# Nanobody substitutions against Sulfurimonas LolA

The target was the outer membrane lipoprotein chaperone LolA from Sulfurimonas.

Target sequence: MKQKLLLLCLATASFANLSSINSFEADFKQNIVDDKKKSIIYYGHVKATKPQFALWTYIKPIDKQVYILQNQAIIVEPELEQAIIKKIGNNFDFFRLIKHAKKLKENEYLARYNNTTFLIRTKSNSIQSISYKDEFENSVIIDFTNQKVNKSIDKKEFTPKIPDDYDVIRD

Starting nanobody, numbered sequentially rather than by an antibody scheme: DVQLVESGGGVVQPGGSLRLSCVASGYTSFISVMGWYRQAPGKEREKVAHILSNGLTNYADSAKGRFTISRDESKNTVYLQMNSLRPEDTAAYYCRAAVWPYFLGYWGQGTLVTVSS

The predicted pose of the binder on its target:
């Protein structure tokens, strides 16, 4: 007499799968609040794609583009007619942060970078916010809206456009 | 890297005044917050004051009403005007800057303030 093997399939709670994000695009609101509730808010747009390309475009209150590339950061500041090229080695980037994020609970991840602990909140397989304490113990919260995940991004968008009449500072 | 150079420390009598300066160089447009910390002998570093990139200021209770933080038009130099100095204000004073998006903090080398009776 052969007994039927009862196969019990356990639905494992899927690791929240930030590693499945290969590109990310969103509008952002960055709020920096000190311990006396004084604050500054920046608005902009971010694009990021693997392996290591990010562009943070600040729109208000300042006009600035921050390119975070594999070997360098490039900051373009139209108001100063200036660009800064910083050679960087083992630098923060968006995908390095999420690669090492560890699930804390549903829709919440913890990541560490340069002695800073980051809280990443998700909704519907997308990053909703990143928050941390800065070196002055201010609360920094970056809220994302209009997120596009894994939509193709032309890598030419990560090539800085620096007008010829800008001062270029190599650091 | 951002580099921070402090000046303006010295020896002063109680009730006196000093003005500290901190000049930032390098890619300073990444700086979101600048400010001052101090460390008295045998104590932990403590915040004295900071200024946000929009000009809003914050003071520790020990500094409020006596110290004023400000910034020049270029936003690369931060000042700490210290009035009505007391012996307990004796410390090494350090400039600090927080830099985004690198999530990095930078310190100056410090300038010594001695308030002696």
């Amino acid at each position: 007499m052969k007994q039927k093997l009862l196969l019990l399939c356990l639905a494992t709670a899927s690791f929240a799968n930030l590693s499945s994000i290969n590109s990310f695009e969103a509008d952002f609101k960055q709020n920096i609040v000190d311990d006396k509730k004084k604050s500054i808010i920046y608005y902009g747009h971010v694009k990021a794609t693997k392996p290591q390309f990010a562009l943070w475009t600040y729109i208000k209150p300042i006009d600035k583009q921050v390119y975070i590339l594999q070997n360098q950061a490039i900051i373009v500041e139209p108001e100063l007619e200036q660009a800064i090229i910083k050679k960087i080695g083992n630098n923060f980037d968006f995908f390095r942060l999420i690669k090492h994020a560890k699930k804390l609970k549903e829709n919440e991840y913890l990541a560490r970078y340069n002695n800073t602990t980051f809280l990443i909140r998700t909704k519907s397989n997308s990053i909703q916010s990143i928050s941390y304490k800065d070196e002055f113990e201010n609360s920094v919260i970056i809220d994302f809206t209009n997120q596009k995940v894994n939509k193709s991004i032309d890598k030419k968008e990560f090539t800085p456009k620096i007008p010829d009449d800008y001062d270029v500072i190599r650091d | 890297d951002v580099q921070l150079v402090e000046s303006g420390g010295g020896v002063v009598q109680p009730g006196g005044s000093l003005r500290l300066s901190c000049v930032a160089s390098g890619y300073t447009s990444f700086i979101s917050v600048m400010g001052w910390y101090r460390q008295a002998p045998g104590k932990e570093r403590e915040k004295v004051a900071h200024i946000l990139s929009n000009g809003l200021t914050n003071y520790a209770d020990s500094a409020k009403g006596r110290f004023t933080i400000s910034r020049d038009e270029s936003k690369n130099t931060v000042y700490l005007q210290m009035n009505s100095l007391r012996p307990e204000d004796t410390a090494a004073y350090y400039c600090r800057a927080a830099v985004w998006p690198y999530f990095l903090g930078y310190w100056g080398q410090g300038t010594l303030v001695t308030v002696s009776s």

All structures and binding effects described here were computed, and none were measured.

## L104E

The binder's L104, in CDR3, rested against the target's loop residue N114. With glutamate there, the mutant was predicted to bind much more tightly and became the working design. E104 hydrogen-bonded to LolA's N90 and made a backbone hydrogen bond with E135, although framework salt bridges to the target's D35 and K36 were lost. These polar loops probably suited a hydrogen-bonding side chain better than leucine.

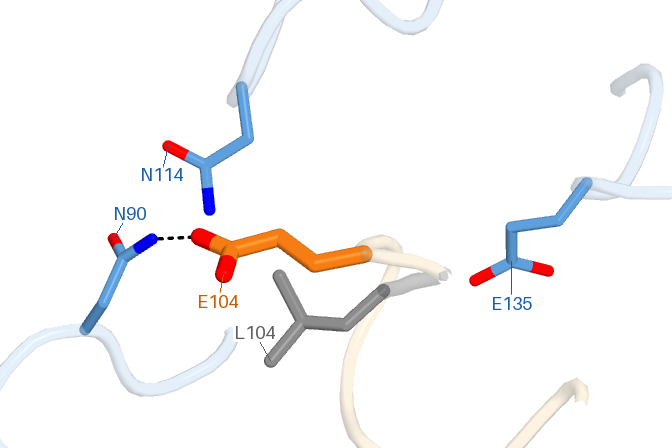
L104E beside the target's N90, N114 and E135, with the old side chain gray, the new one orange and target residues blue. Each close-up shows one of several predicted models, with close polar atoms joined by dashes; the text counts only contacts that most of the models share.

## A98K

A98, also in CDR3, lay against the target's E135 and F136. Lysine was predicted to weaken binding greatly, and no reliable complex emerged. Despite the acidic neighbor, there was probably too little room for a long side chain.

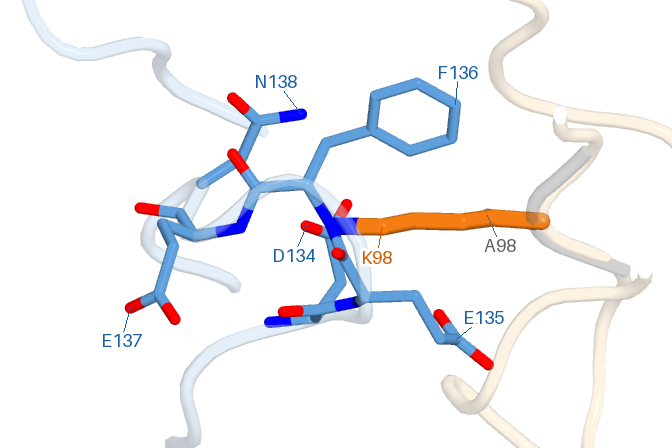
A98K overlaid on the earlier pose, with target residues D134 to N138.

## Y102S

The ring of Y102 in CDR3 contacted LolA's K86 and I88. Predicted binding was essentially unchanged with serine, so the tyrosine stayed. S102 made a backbone hydrogen bond with the target's N114, and the framework salt bridge to D35 returned, while E104 lost its bond to E135. These changes may have offset one another.

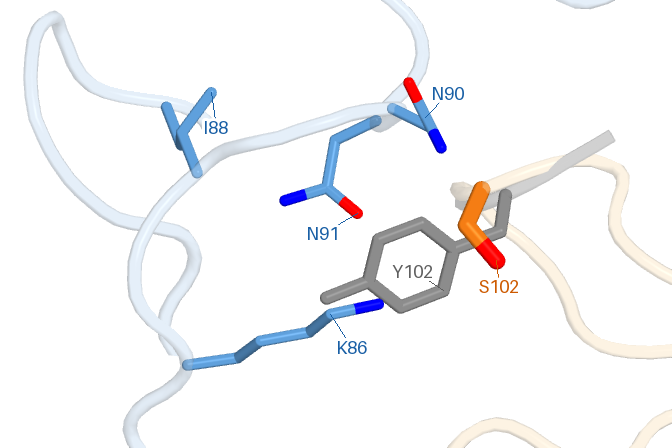
Y102S near the target's K86, I88, N90 and N91.

## F103Y

The next CDR3 residue, F103, sat among the target's aromatic F92, Y113, F118 and Y132. The tyrosine mutant was predicted to bind far more weakly and could not be placed with confidence. The added hydroxyl may have been hard to fit into that cluster.

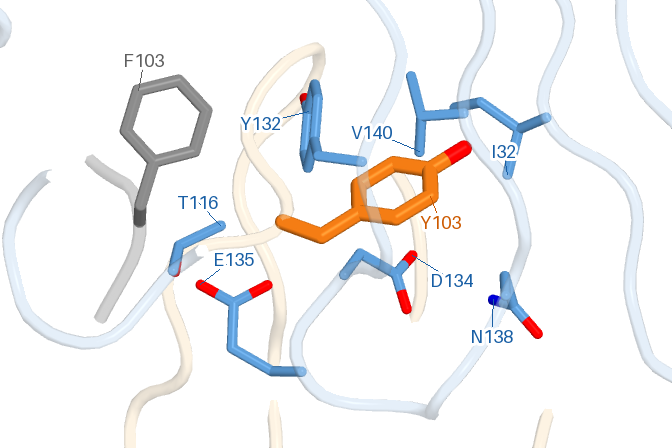
F103Y superimposed on the earlier pose, with target residues including Y132, D134 and E135.

## H50F+F103H

In CDR2, H50 hydrogen-bonded to LolA's D34 and leaned on F136, while F103 occupied the aromatic cluster. Together the substitutions were predicted to weaken binding sharply, leaving the pose uncertain. Phenylalanine cannot supply histidine's hydrogen bond, a plausible cost, but the pair did not separate that from the change at 103.

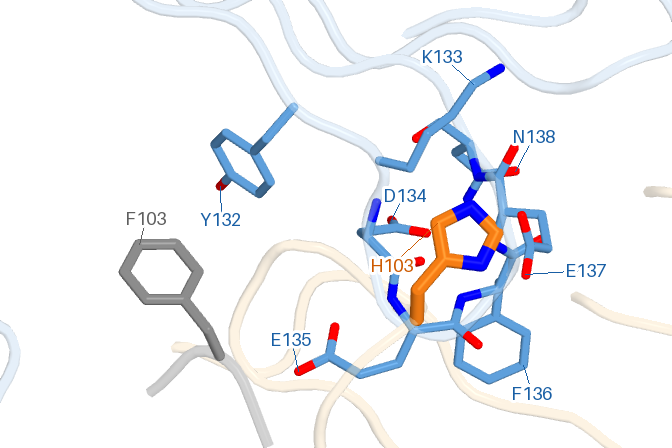
F103H laid onto the earlier pose, beside target residues Y132 to N138.

## V33I+P101G

V33 in CDR1 touched the target's F136, and P101 in CDR3 touched I68. This mutant was predicted to bind much more weakly, with no dependable pose. Isoleucine might have crowded F136, or glycine might have loosened CDR3 and removed a hydrophobic contact.

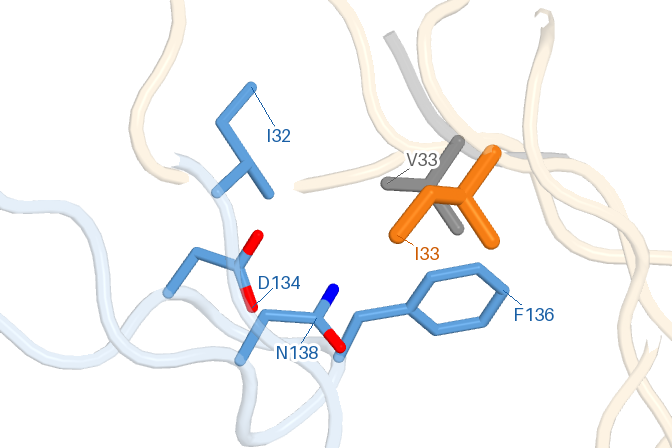
V33I with the target's I32, D134, F136 and N138.

## T57I

T57 in CDR2 made a backbone hydrogen bond with LolA's K38. Isoleucine was predicted to weaken binding severely and gave no trustworthy complex. The contacts did not explain this, since isoleucine offers the same backbone groups.

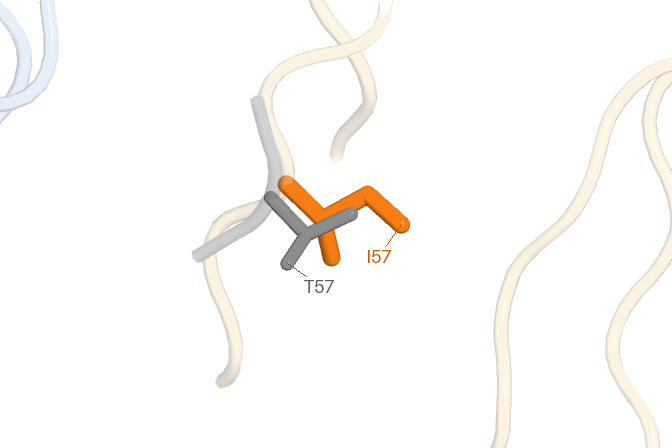
T57I, with no target residue close enough to be drawn.

## F30V+V33A

Both positions belonged to CDR1, where F30 lay on the target's Y58 and I62 and V33 on F136. The double mutant was predicted to bind far more tightly and replaced the working design, retaining L104E.

V30 kept those partners and added LolA's Y42 and K64, while A33 still met F136. The binder's Y27 left the target's I84 and K86, but T28 settled against A73 and I84, and V2 against K86. Smaller side chains apparently let CDR1 reseat on the target's strands, though neither substitution could be credited alone.

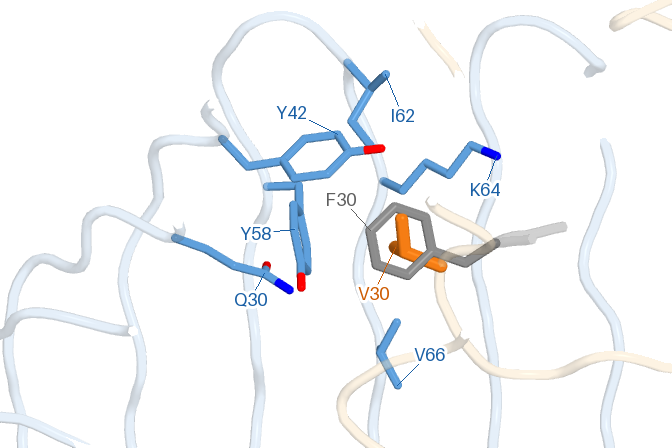
F30V among the target's Q30, Y42, Y58, I62, K64 and V66.

## T28V+F103H

T28 in CDR1 now contacted the target's A73, I75, I84 and K86, and F103 remained in its aromatic cluster. The pair was predicted to leave binding about the same and was not kept. V28 held threonine's contacts and added LolA's I74, whereas H103 left the cluster and only grazed E135. Better hydrophobic packing at 28 may have balanced that loss, or the cluster may have been less critical in this background.

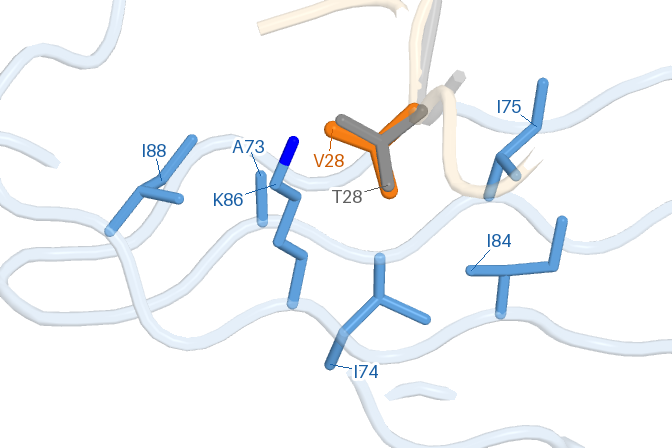
T28V with the target's A73, I74, I75, I84, K86 and I88.

## V30S+Y102L

V30 was nestled among LolA's Y42, Y58, I62 and K64. Y102 by now touched the target's A73, K86 and I88 and hydrogen-bonded to N91. The mutant was predicted to bind much more weakly. S30 traded its packing for a hydrogen bond to K64, L102 moved to I68 and A73, and the binder's T28 and V2 lost contacts. Since serine had been tolerated at 102 earlier, the lost packing at 30 was a reasonable but unproven suspect.

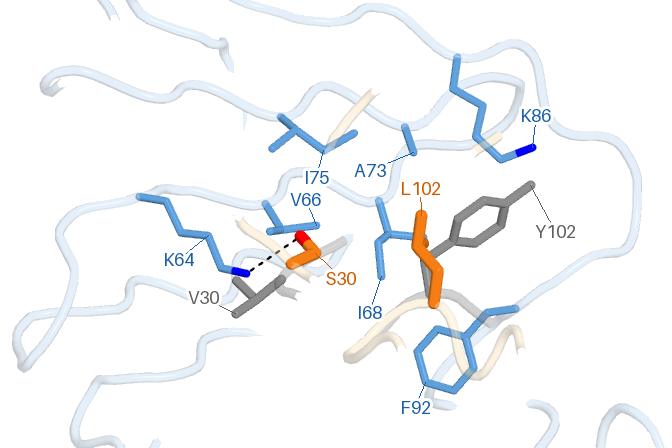
V30S+Y102L, with target residues including K64, I68, A73 and K86.

## G26S

G26 in CDR1 only brushed the target's I84 and K86. Serine made no appreciable difference to predicted binding, and glycine was retained. S26 hydrogen-bonded to LolA's D171 and the binder's Y27 to E77, but V2 lost the target's K86 and F103 lost Y132. The gains and losses seemed to cancel.

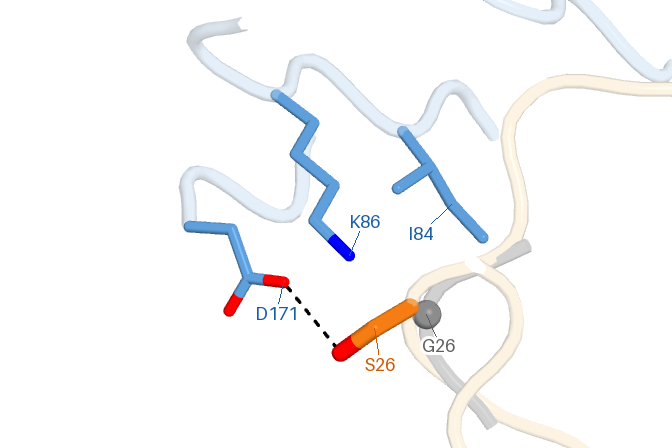
G26S next to the target's I84, K86 and D171.

## S32T+Y102D

S32 in CDR1 rested on LolA's Y42, and Y102 spanned A73, K86, I88 and N91. These substitutions were predicted to weaken binding substantially. T32 touched the target's I32 instead. D102 formed a salt bridge with K86, while E104 lost the one it had by then made with that lysine. The carboxylates may have competed for one partner, though the threonine could also have contributed.

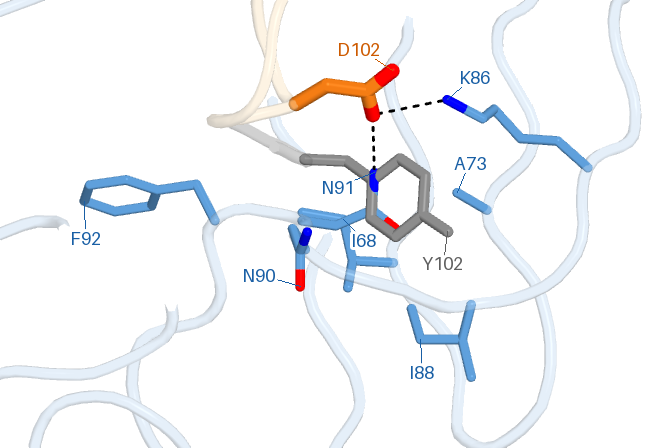
Y102D with target residues including K86, I88 and N91.

## P101L

P101 fitted against the target's strand residues W56, V66 and I68. With leucine, the nanobody was predicted to bind far more weakly. The pose shifted, L101 only skimmed LolA's W56, V66 and F92, and the binder's T28 and V2 lost contacts. Proline's compact ring and constrained backbone probably mattered more than hydrophobicity alone.

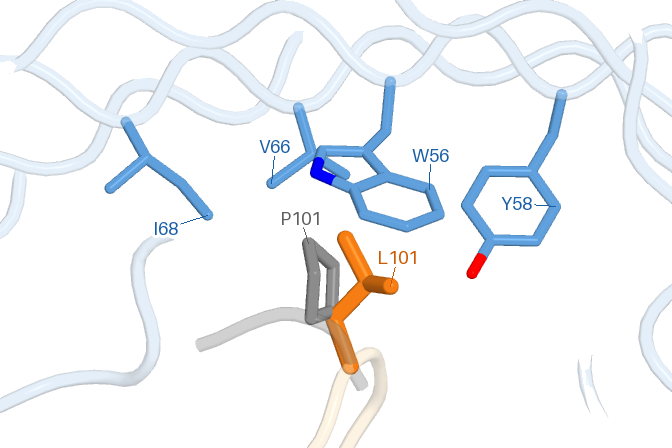
P101L beside the target's W56, Y58, V66 and I68.

## L56I+A98L

L56 in CDR2 lay along the target's K38, and A98 against D134, E135 and F136. The mutant was predicted to bind much more weakly and had no convincing pose. Crowding at 98 would agree with the lysine result, but the effect of L56I was not isolated.

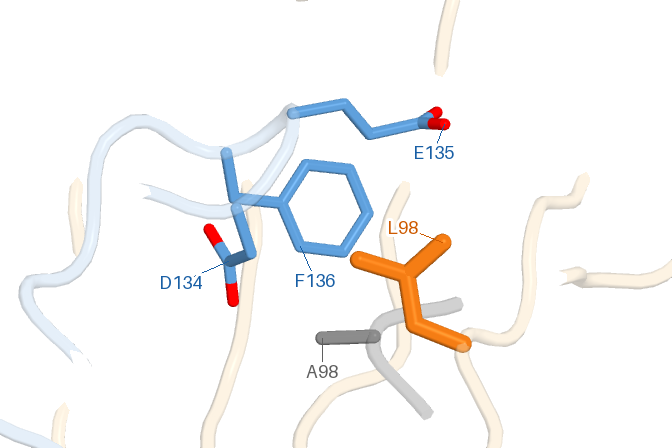
A98L against the target's D134, E135 and F136.

## A33R

A33 sat against LolA's F136. Arginine was predicted to weaken binding greatly, and the complex could not be modelled reliably. A long, charged side chain probably could not fit where alanine and valine had, even with acidic target residues nearby.

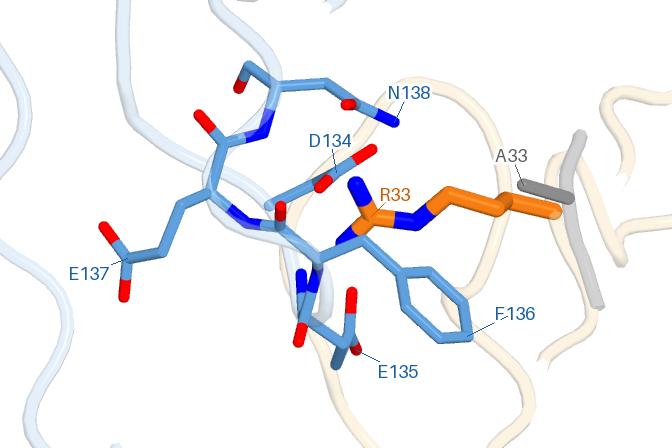
A33R overlaid on the earlier pose, with target residues D134 to N138.

## A98F

A98 contacted the target's loop from D134 to F136. The phenylalanine mutant was predicted to bind far more weakly, again without a credible pose. Charged, aliphatic and aromatic replacements had now all accompanied large losses, pointing to size as the shared problem.

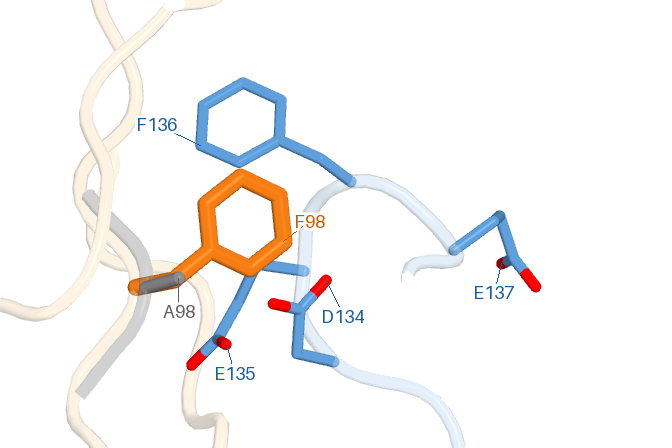
A98F superimposed on the earlier pose, beside the target's D134 to E137.

## G35L+F103L

G35 in CDR1 made only glancing contact with LolA's F136, and F103 lay among F92, Y113, F118 and Y132. The two leucines were predicted to weaken binding markedly, and no pose was well supported. Bulk at 35 may have crowded F136. Losing the ring at 103 could have contributed, although a mutant with histidine there had held its ground.

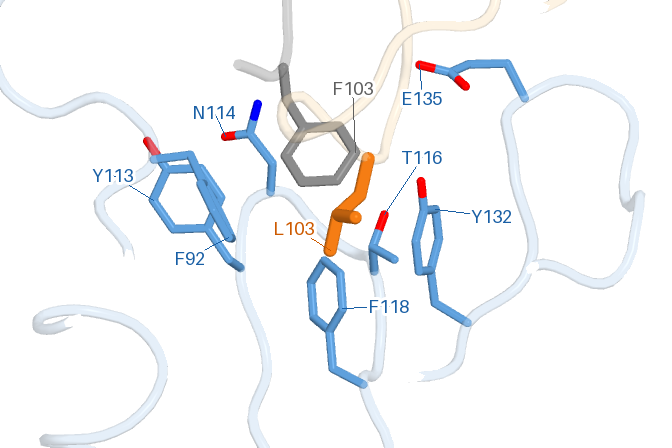
F103L laid onto the earlier pose, with target residues including F92, Y113, F118 and Y132.

## The final design and what LolA favors

The best design was F30V+V33A+L104E. It was predicted to bind much more tightly than the starting nanobody, with a confidently modelled interface.

Final sequence: DVQLVESGGGVVQPGGSLRLSCVASGYTSVISAMGWYRQAPGKEREKVAHILSNGLTNYADSAKGRFTISRDESKNTVYLQMNSLRPEDTAAYYCRAAVWPYFEGYWGQGTLVTVSS

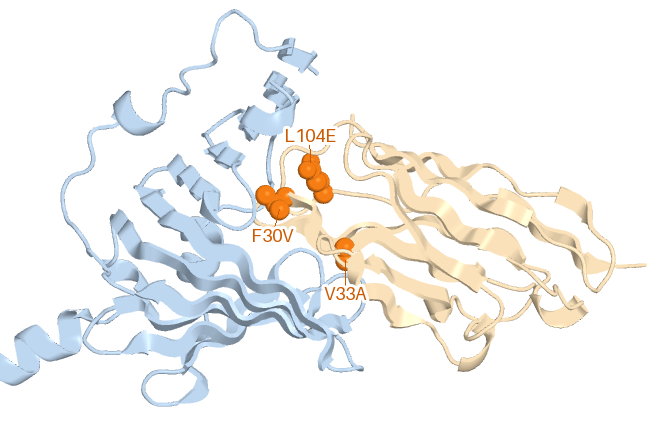
The final complex, with the target pale blue, the binder pale orange and side chains that differ from the start as orange spheres.

The predictions favored a CDR3 with hydrophobic rings and an acidic residue alongside. The binder's W100, never varied, lay among the target's W56, F92, F118, Y132 and I142. Proline suited 101. Phenylalanine remained the safest choice at 103, where tyrosine was costly and histidine was tolerated only alongside T28V. Glutamate at 104 was the one gain traced to a single substitution, and it ended up paired with LolA's K86. Position 102 accepted tyrosine or serine, while leucine and aspartate appeared only in pairs predicted to weaken binding.

In CDR1, the models favored compact side chains: valine at 30 against the target's Y42, Y58 and I62, together with alanine at 33. In CDR2, they supported keeping T57 and probably H50, within a polar network that included N54 and N58 and engaged LolA's D34 to S39.

Above all, the predictions argued against added bulk facing the target's F136. Binder positions 98 and 33, and possibly 35, needed to stay small, and reaching for the nearby acidic residues with lysine or arginine was predicted to weaken binding greatly.